# Fitting an antibody to the chaperone SigE

The surface this antibody covers on SigE, a chaperone from Salmonella typhimurium, is a hydrophobic patch formed by helices and a strand, with acidic side chains around it. The structures and binding outcomes described here are computational predictions, and none comes from an assay.

Target sequence: MESLLNRLYDALGLDAPEDEPLLIIDDGIQVYFNESDHTLEMCCPFMPLPDDILTLQHFLRLNYTSAVTIGADADNTALVALYRLPQTSTEEEALTGFELFISNVKQLKEHYA

Starting antibody Fv: VH: QVQLVQSGAEVKKPGASVKVSCKASGYTFRYSYIHWVRQAPGQGLEWVGWIDAEDGETFYAQKFRGRVTMTRDTSISTAYMELSRLRSDDTAVYYCARLNKIYPPGKRRMDPWGRGTLVTVSS VL: QAVLTQPPSVSGAPGQRVTISCTGSSSNIGAGQAVHWYQQLPGTAPKLLIYEDDQRPSGVPDRFSGSKSGTSASLAITGLQAEDEADYYCQSRDSSLGAWVFGGGTQLTVL

Predicted complex (target, then binder):
Amino acid sequence: MESLLNRLYDALGLDAPEDEPLLIIDDGIQVYFNESDHTLEMCCPFMPLPDDILTLQHFLRLNYTSAVTIGADADNTALVALYRLPQTSTEEEALTGFELFISNVKQLKEHYA
Amino acid sequence: QVQLVQSGAEVKKPGASVKVSCKASGYTFRYSYIHWVRQAPGQGLEWVGWIDAEDGETFYAQKFRGRVTMTRDTSISTAYMELSRLRSDDTAVYYCARLNKIYPPGKRRMDPWGRGTLVTVSS
Amino acid sequence: QAVLTQPPSVSGAPGQRVTISCTGSSSNIGAGQAVHWYQQLPGTAPKLLIYEDDQRPSGVPDRFSGSKSGTSASLAITGLQAEDEADYYCQSRDSSLGAWVFGGGTQLTVL
Repeated sequence: MESLLNRLYDALGLDAPEDEPLLIIDDGIQVYFNESDHTLEMCCPFMPLPDDILTLQHFLRLNYTSAVTIGADADNTALVALYRLPQTSTEEEALTGFELFISNVKQLKEHYA
Repeated sequence: QVQLVQSGAEVKKPGASVKVSCKASGYTFRYSYIHWVRQAPGQGLEWVGWIDAEDGETFYAQKFRGRVTMTRDTSISTAYMELSRLRSDDTAVYYCARLNKIYPPGKRRMDPWGRGTLVTVSS
Repeated sequence: QAVLTQPPSVSGAPGQRVTISCTGSSSNIGAGQAVHWYQQLPGTAPKLLIYEDDQRPSGVPDRFSGSKSGTSASLAITGLQAEDEADYYCQSRDSSLGAWVFGGGTQLTVL
């Protein structure tokens, strides 16, 4: 059974994903993909990690209403946006989730980066 | 698997308008630019302009501004180019070609092309 | 005058190597803009041959290669075959015009 990531790539008219999948949207947004047995994860760094506590608290509160998860990367270098789909999702659900993810990342970059 | 299928040949009189269609399949149409390129008999390729299938934004070569209108219908994955006030030197094959908006690093390219639509303008 | 300049024609015998030049300016190739190459067989649509300066799409033989330096690009064809007889166009983007530009085309004849 083809992975959800492969089906997303087919919907976008692309060749099969490489070992460390990355897609570029126009000139700007870079989306990294991670697969596990149960989930497809989309990840986009969108700004340097702030070092002031008030700004970090703001982003923590933003998770209350954000359609994407906002966190820090493992090395504390960037704020990242995250979105996860079950591997059982349909191709249409994967494409819709990807579109939602891009839209939210664009809003985050416009407002905060 | 990715294809662009264009409408059939057209014969027009000077002063008329023509609208050529370009239907996409095998990929998510809204995540592309559709470019239009024409070729007069015995001549080279001439870029006409592009339309962003996502939001309908257009950009036309200066030569065609005021006479060309590009549109798209995302519900049927189709782009259109309309050229008005036709002259005999508008006789050409009109091609559409896709430029993808979402791509792996180093893999952005204008591919595929439609087979072309011959527009003949004769008095 | 085309923004990108190509020789109007080149020729070669079967098995030989030919090159087709594409000369631009500081507002296109010289600004680091990518160069793409198209093959057009008689009576057919252009077909992508080389993209992003030197990359081959699936199905294009490795006897076709591209390169770019300074304000110029070059398409090389080795092991020339009769079916290579076609017109060849280079393409780039011009930042001063805000436009996509083609070379004037090169007719390749196989003798």

Numbering is sequential along each chain and follows no antibody scheme. Antibody residues are marked heavy or light.

At the start, heavy I102 in CDR-H3 rests against target L12, L23, I25 and F98. Beside it, heavy K101 and Y103 form backbone hydrogen bonds with target D26 and I24, respectively. Heavy Y33 and R108 also engage target D26, while heavy R30 and Y31 meet target E99. Each mutant is made from, and compared with, the best design so far, called the incumbent.

## Heavy I102V

Problem: What happens when heavy I102V trims a methyl group from CDR-H3?

Solution: The change is predicted to be neutral, so the incumbent stays. Valine keeps target L23 and F98 but loses L12 and I25, suggesting that isoleucine's extra reach is dispensable.

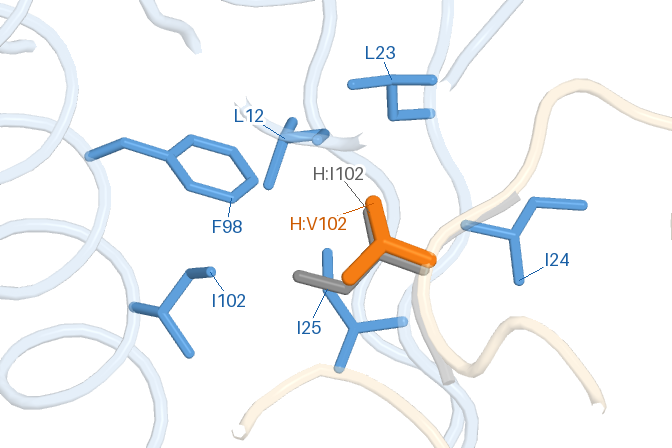
Heavy I102V is shown with the old side chain gray, the new one orange, and target residues including L12, L23, I25 and F98 blue. Only one of the repeated predictions is pictured each time, with dashes for its possible hydrogen bonds; some don't hold up in repeat predictions, and the text doesn't count them.

## Heavy Y31F and R109K, light Q33E

Problem: How does heavy Y31F in CDR-H1 fare with heavy R109K in CDR-H3 and light Q33E in CDR-L1?

Solution: The mutant ranks far worse and cannot be placed reliably on SigE. Of the replaced residues, only heavy Y31 has a steady contact, with target E99, but the cause remains unresolved.

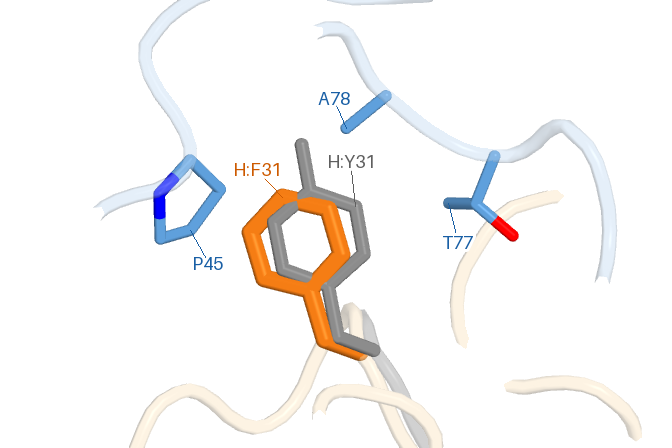
Heavy Y31F appears near target P45, T77 and A78, with the old binder overlaid on the new pose.

## Heavy Y31F and I102V, light A34S

Problem: What if heavy Y31F comes with heavy I102V and, in CDR-L1, light A34S?

Solution: This combination ranks better and becomes the incumbent. Heavy F31 gives up tyrosine's hydrogen bond to target E99 and lies against target L12, L95, F98 and E99. Heavy V102 keeps target L23, I25 and F98, and light S34 has no steady contact. A ring without a hydroxyl may suit the hydrophobic patch better, though that change is not tested alone.

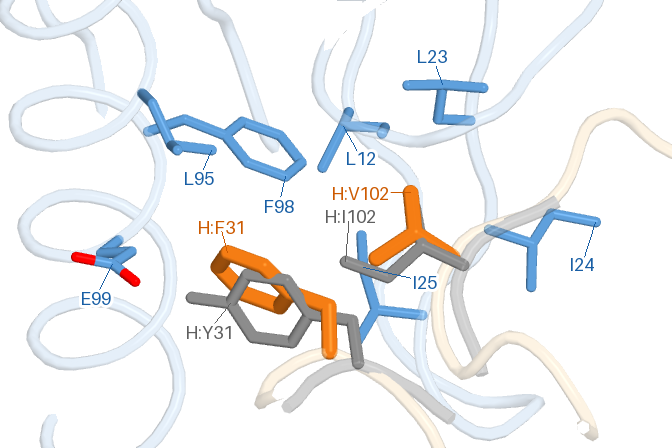
Heavy I102V and Y31F are shown among target L12, L23, I25, L95, F98 and E99.

## Heavy V102Y and P104R, light R93Y and G98K

Problem: What follows from heavy V102Y and P104R in CDR-H3, with light R93Y and G98K in CDR-L3?

Solution: They are predicted to impair binding severely, and no dependable pose emerges. Both heavy positions touch target L23 in the incumbent, so larger, more polar side chains may fit poorly there. Neither light position has a steady contact to lose.

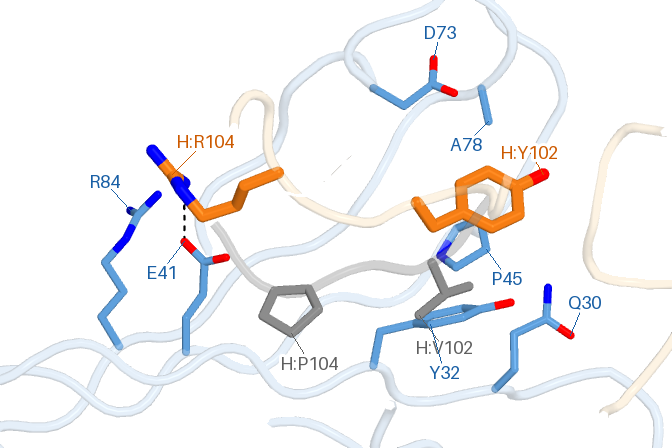
Heavy V102Y and P104R appear near target Q30, Y32, E41 and D73, with the old binder overlaid on the new pose.

## Heavy T28W, F31N, Y33K and V102W

Problem: How does SigE respond to heavy T28W, F31N and Y33K in CDR-H1, plus heavy V102W?

Solution: The mutant ranks lower. Heavy W102 reaches further, to target I29, V31 and I102, and heavy W28 adds target L12 and E99. However, heavy N31 loses target L95, F98 and E99, and heavy K33 lets go of target D26. The new packing apparently fails to repay those losses.

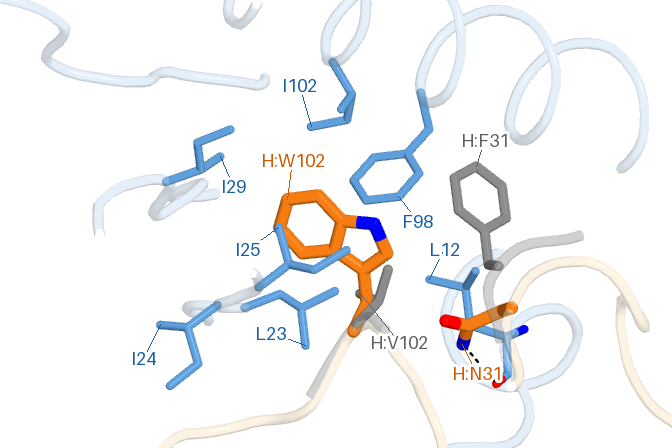
Heavy V102W and F31N are shown with target L12, L23, I25, I29 and F98.

## Heavy V102I, P104A and D111Y, light G98K

Problem: Where do heavy V102I, P104A and D111Y in CDR-H3, with light G98K, leave the design?

Solution: It ranks about the same, and the incumbent stays. Heavy I102 regains target L12, while heavy A104 only grazes target L23, where proline packs, and heavy F31 loses target F98. These shifts may cancel. The other two changes make no steady contact.

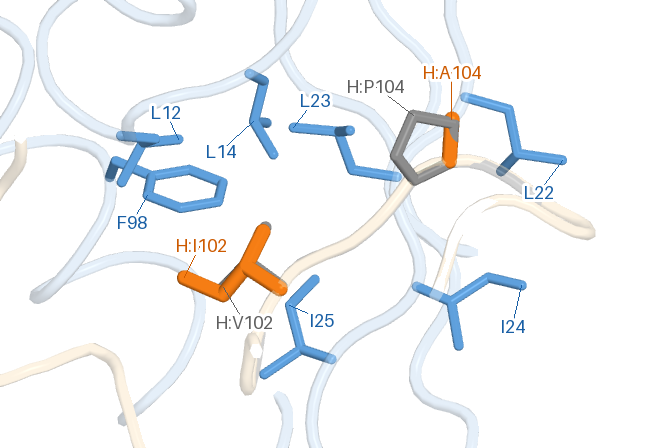
Heavy V102I and P104A are shown beside target L12, L22, L23 and F98.

## Heavy P104A and R109K, light S95D and G98K

Problem: What if heavy P104A and light G98K come instead with heavy R109K and, in CDR-L3, light S95D?

Solution: The set is predicted to improve binding, and all four changes carry forward. The contacts do not explain why. Heavy A104 loosens the packing against target L23, heavy K109 only brushes target D15, as arginine does, and neither light residue holds the target.

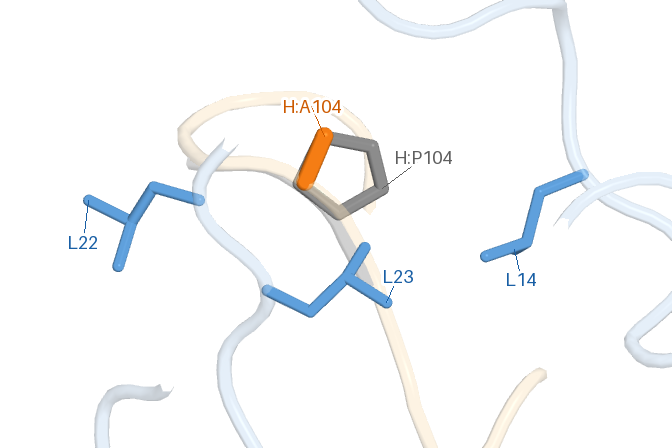
Heavy P104A is shown near target L14, L22 and L23.

## Heavy T28L, N100F and V102I

Problem: What comes of adding hydrophobic bulk to CDR-H1 and CDR-H3 through heavy T28L, N100F and V102I?

Solution: The predicted effect is neutral, and none is kept. Heavy L28 trades hydrogen bonds to target A11 for packing against L12, L95 and E99. Heavy F100 settles on target L12 and L14, and heavy I102 keeps valine's partners. Perhaps offsetting the gains, heavy F31 loses target L12 and F98, and heavy R30 loses its salt bridge.

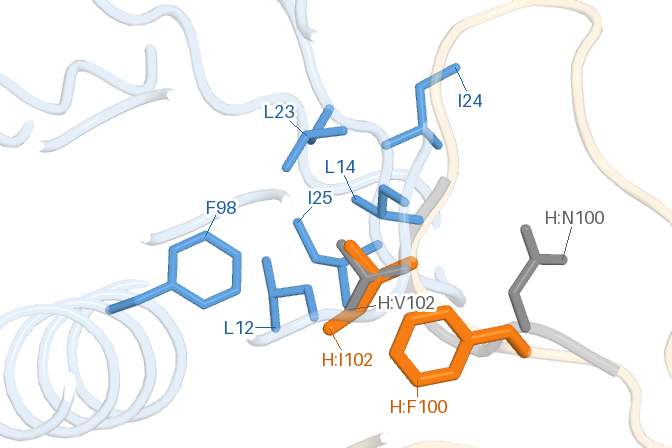
Heavy V102I and N100F are shown with target L12, L14, L23 and F98.

## Heavy K109R

Problem: Does restoring arginine in CDR-H3 with heavy K109R matter?

Solution: The mutant ranks level with the incumbent, which stays. Arginine turns a glancing contact with target D15 into a salt bridge, whose benefit may be offset by the cost of shedding water.

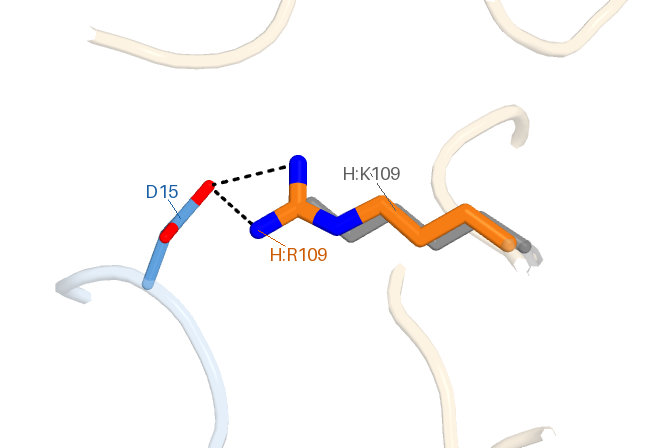
Heavy K109R is shown beside target D15.

## Heavy F31Y, A104R, K109R and D111Y

Problem: How do the reversions heavy F31Y and K109R combine with heavy A104R and D111Y?

Solution: They are predicted to destabilize the complex greatly. Heavy Y31 recovers its hydrogen bond to target E99 but loses F98. Heavy R104 reaches target Y9, D15, A16 and E18, while heavy R109 and Y111 have no steady partner. Heavy Y33 and R108 both release target D26, so fitting the new residues may displace the loops.

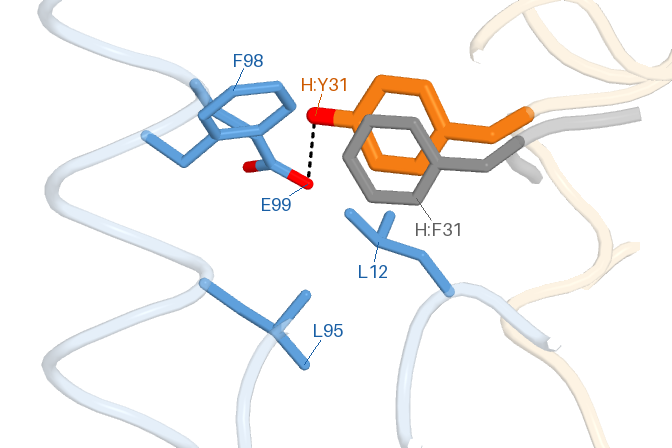
Heavy F31Y is shown with target L12, L95, F98 and E99.

## Heavy Y27F, Y33H and K107R

Problem: What do heavy Y27F and Y33H in CDR-H1 do alongside heavy K107R in CDR-H3?

Solution: The mutant probably ranks worse. Heavy F27 stays peripheral and heavy R107 gains a salt bridge to target E18. Target D26, however, loses its bonds to heavy positions 33, 101 and 108, which may outweigh new bonds to neighbouring target D27.

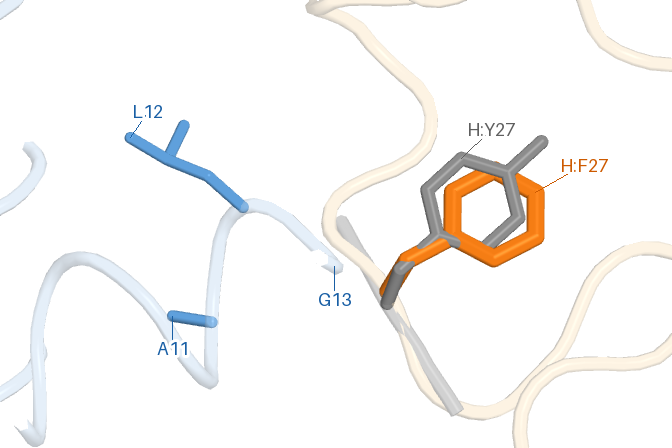
Heavy Y27F is shown near target A11, L12 and G13.

## Heavy F31I, V102F and P105F

Problem: What results when heavy F31I, V102F and P105F remove an aromatic ring from CDR-H1 and add two to CDR-H3?

Solution: The changes are predicted to be strongly deleterious, leaving the pose uncertain. All three positions pack against SigE in the incumbent, heavy P105 against target L22 and I24. The replacements are also hydrophobic, so shape seems to matter too.

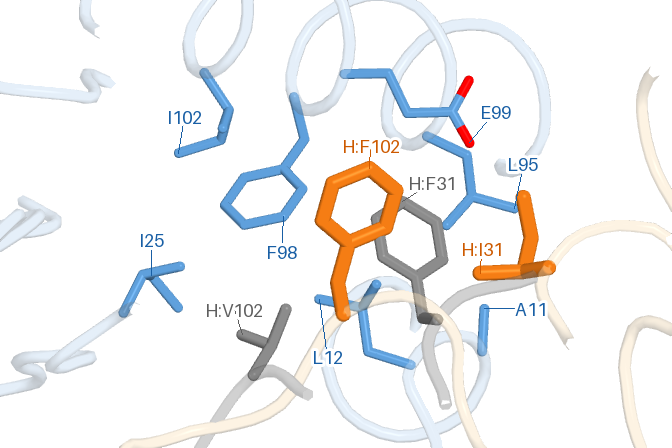
Heavy V102F and F31I are shown with target L12, I25, L95 and F98.

## Heavy T28D, F31E, K101L and R108N

Problem: How does the design fare when heavy T28D, F31E, K101L and R108N shift CDR-H1 and CDR-H3 toward negative charge?

Solution: It ranks far lower, with no trustworthy placement. The changes remove the ring that meets target F98 and the arginine that pairs with target D26. Repulsion from this acidic site plausibly contributes, though no single change can be blamed.

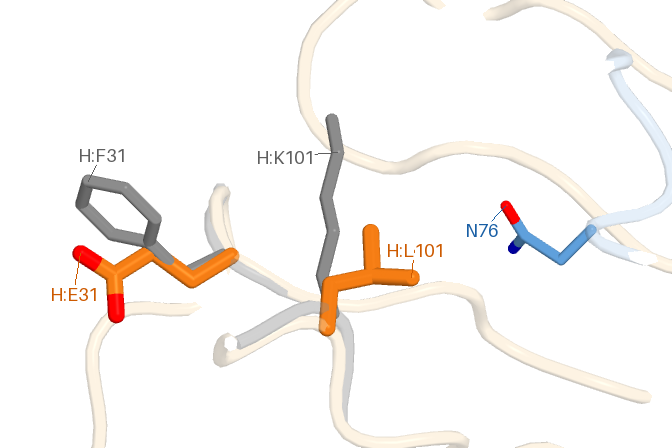
Heavy F31E and K101L appear with target N76, with the old binder overlaid on the new pose.

## Light D54N

Problem: What does removing a charge from CDR-L2 with light D54N do?

Solution: The ranking hardly moves, and the incumbent stays. Neither side chain holds the target. Heavy Y33 and K101 lose hydrogen bonds to target D26 as heavy Y103 gains one to target D27, suggesting some tolerance in that network.

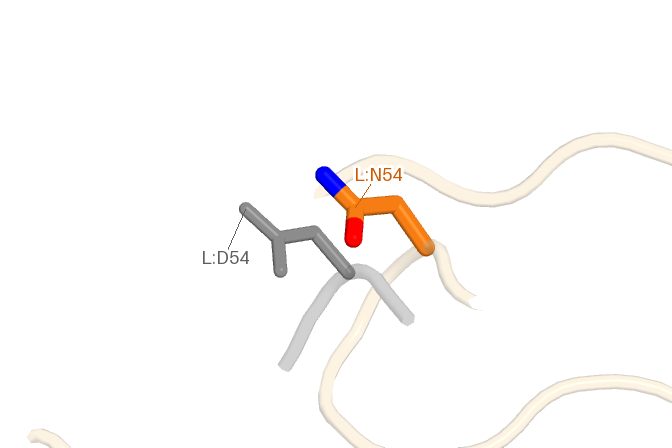
Light D54N is shown with no target residue close enough to draw.

## Heavy E54K

Problem: What does reversing a charge in CDR-H2 with heavy E54K do?

Solution: It is predicted to be slightly beneficial, and the mutant becomes the incumbent. Glutamate has no steady contact here, whereas lysine forms a salt bridge with target E99, a likely source of the gain. Heavy T28 also regains target L95.

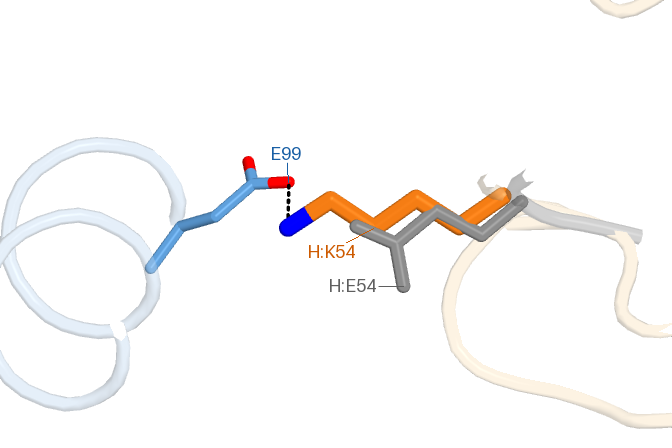
Heavy E54K is shown beside target E99.

## Heavy Y27I

Problem: How does exchanging a CDR-H1 ring for a branched side chain, heavy Y27I, turn out?

Solution: Predicted binding is essentially unchanged, and tyrosine stays. Both residues merely skim target A11 and G13, so this position seems to contribute little.

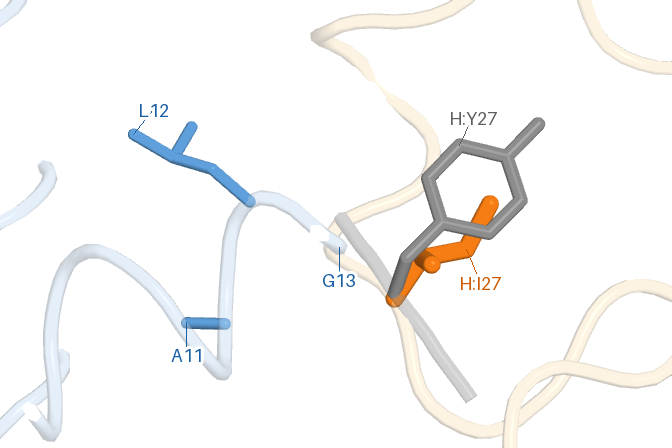
Heavy Y27I is shown near target A11, L12 and G13.

## Heavy R30Y

Problem: What happens when heavy R30Y replaces a CDR-H1 charge with a ring?

Solution: The change is predicted to impair binding. Tyrosine still lies against target E99, but offers a hydrogen bond in place of a salt bridge, and heavy T28 loses target L95. Positive charge appears to matter here.

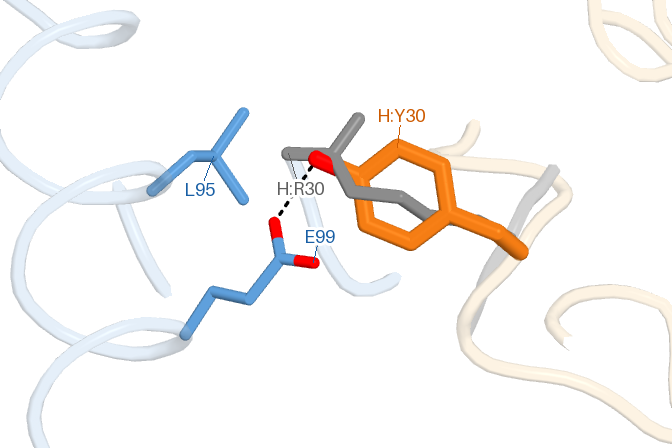
Heavy R30Y is shown with target L95 and E99.

## Heavy A104I

Problem: What is the effect of enlarging a CDR-H3 side chain with heavy A104I?

Solution: The mutant ranks about the same and is not kept. Alanine brushes target L22 and L23, whereas isoleucine rests on target Y9 and D15. Hydrophobic contact with this more polar rim may be worth little.

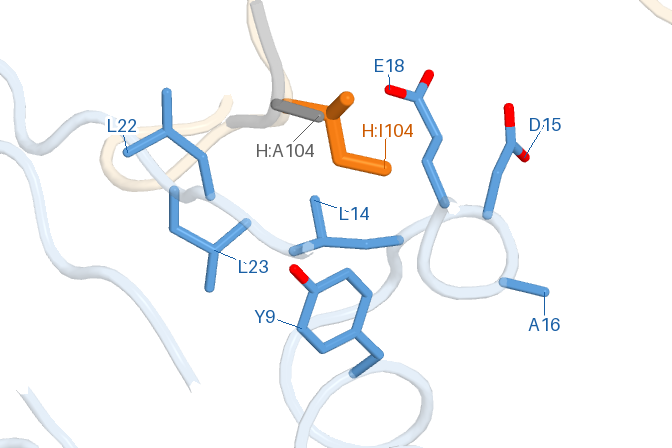
Heavy A104I is shown among target Y9, D15, L22 and L23.

## The resulting design

The overall best is the incumbent formed by heavy E54K, which ranks far better than the start and has a confidently predicted interface. It carries heavy Y31F, E54K, I102V, P104A and R109K, with light A34S, S95D and G98K.

Final sequence: VH: QVQLVQSGAEVKKPGASVKVSCKASGYTFRFSYIHWVRQAPGQGLEWVGWIDAKDGETFYAQKFRGRVTMTRDTSISTAYMELSRLRSDDTAVYYCARLNKVYAPGKRKMDPWGRGTLVTVSS VL: QAVLTQPPSVSGAPGQRVTISCTGSSSNIGAGQSVHWYQQLPGTAPKLLIYEDDQRPSGVPDRFSGSKSGTSASLAITGLQAEDEADYYCQSRDDSLKAWVFGGGTQLTVL

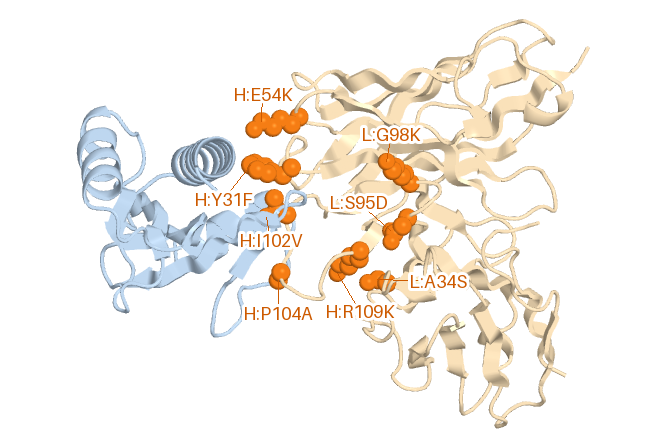
The whole complex shows SigE in pale blue and the antibody in pale orange, with side chains that differ from the start as orange spheres.

## What SigE wants from a binder

The predictions favor a closely fitted hydrophobic centre supplied by the heavy chain. Phenylalanine at heavy 31 covers target L12, L95 and F98, and valine or isoleucine at heavy 102 meets target L23 and F98. Heavy Y103 and P105 lie along the target strand, while heavy T28, K101 and Y103 add backbone hydrogen bonds.

Around that centre, they favor partners for the acids: heavy R30 and K54 for target E99, and heavy R108, supported by heavy Y33, for target D26. Heavy 27 tolerates isoleucine, heavy 104 takes alanine or isoleucine, and heavy 109 takes lysine or arginine.

The predictions argue against trading heavy R30 for tyrosine. Less certainly, because these changes come only in groups, they disfavor aromatic rings at heavy 102, arginine at heavy 104, replacing heavy Y33 and adding acids to CDR-H1. Extra contacts alone do not reliably raise a design's rank, especially when established ones are lost in exchange.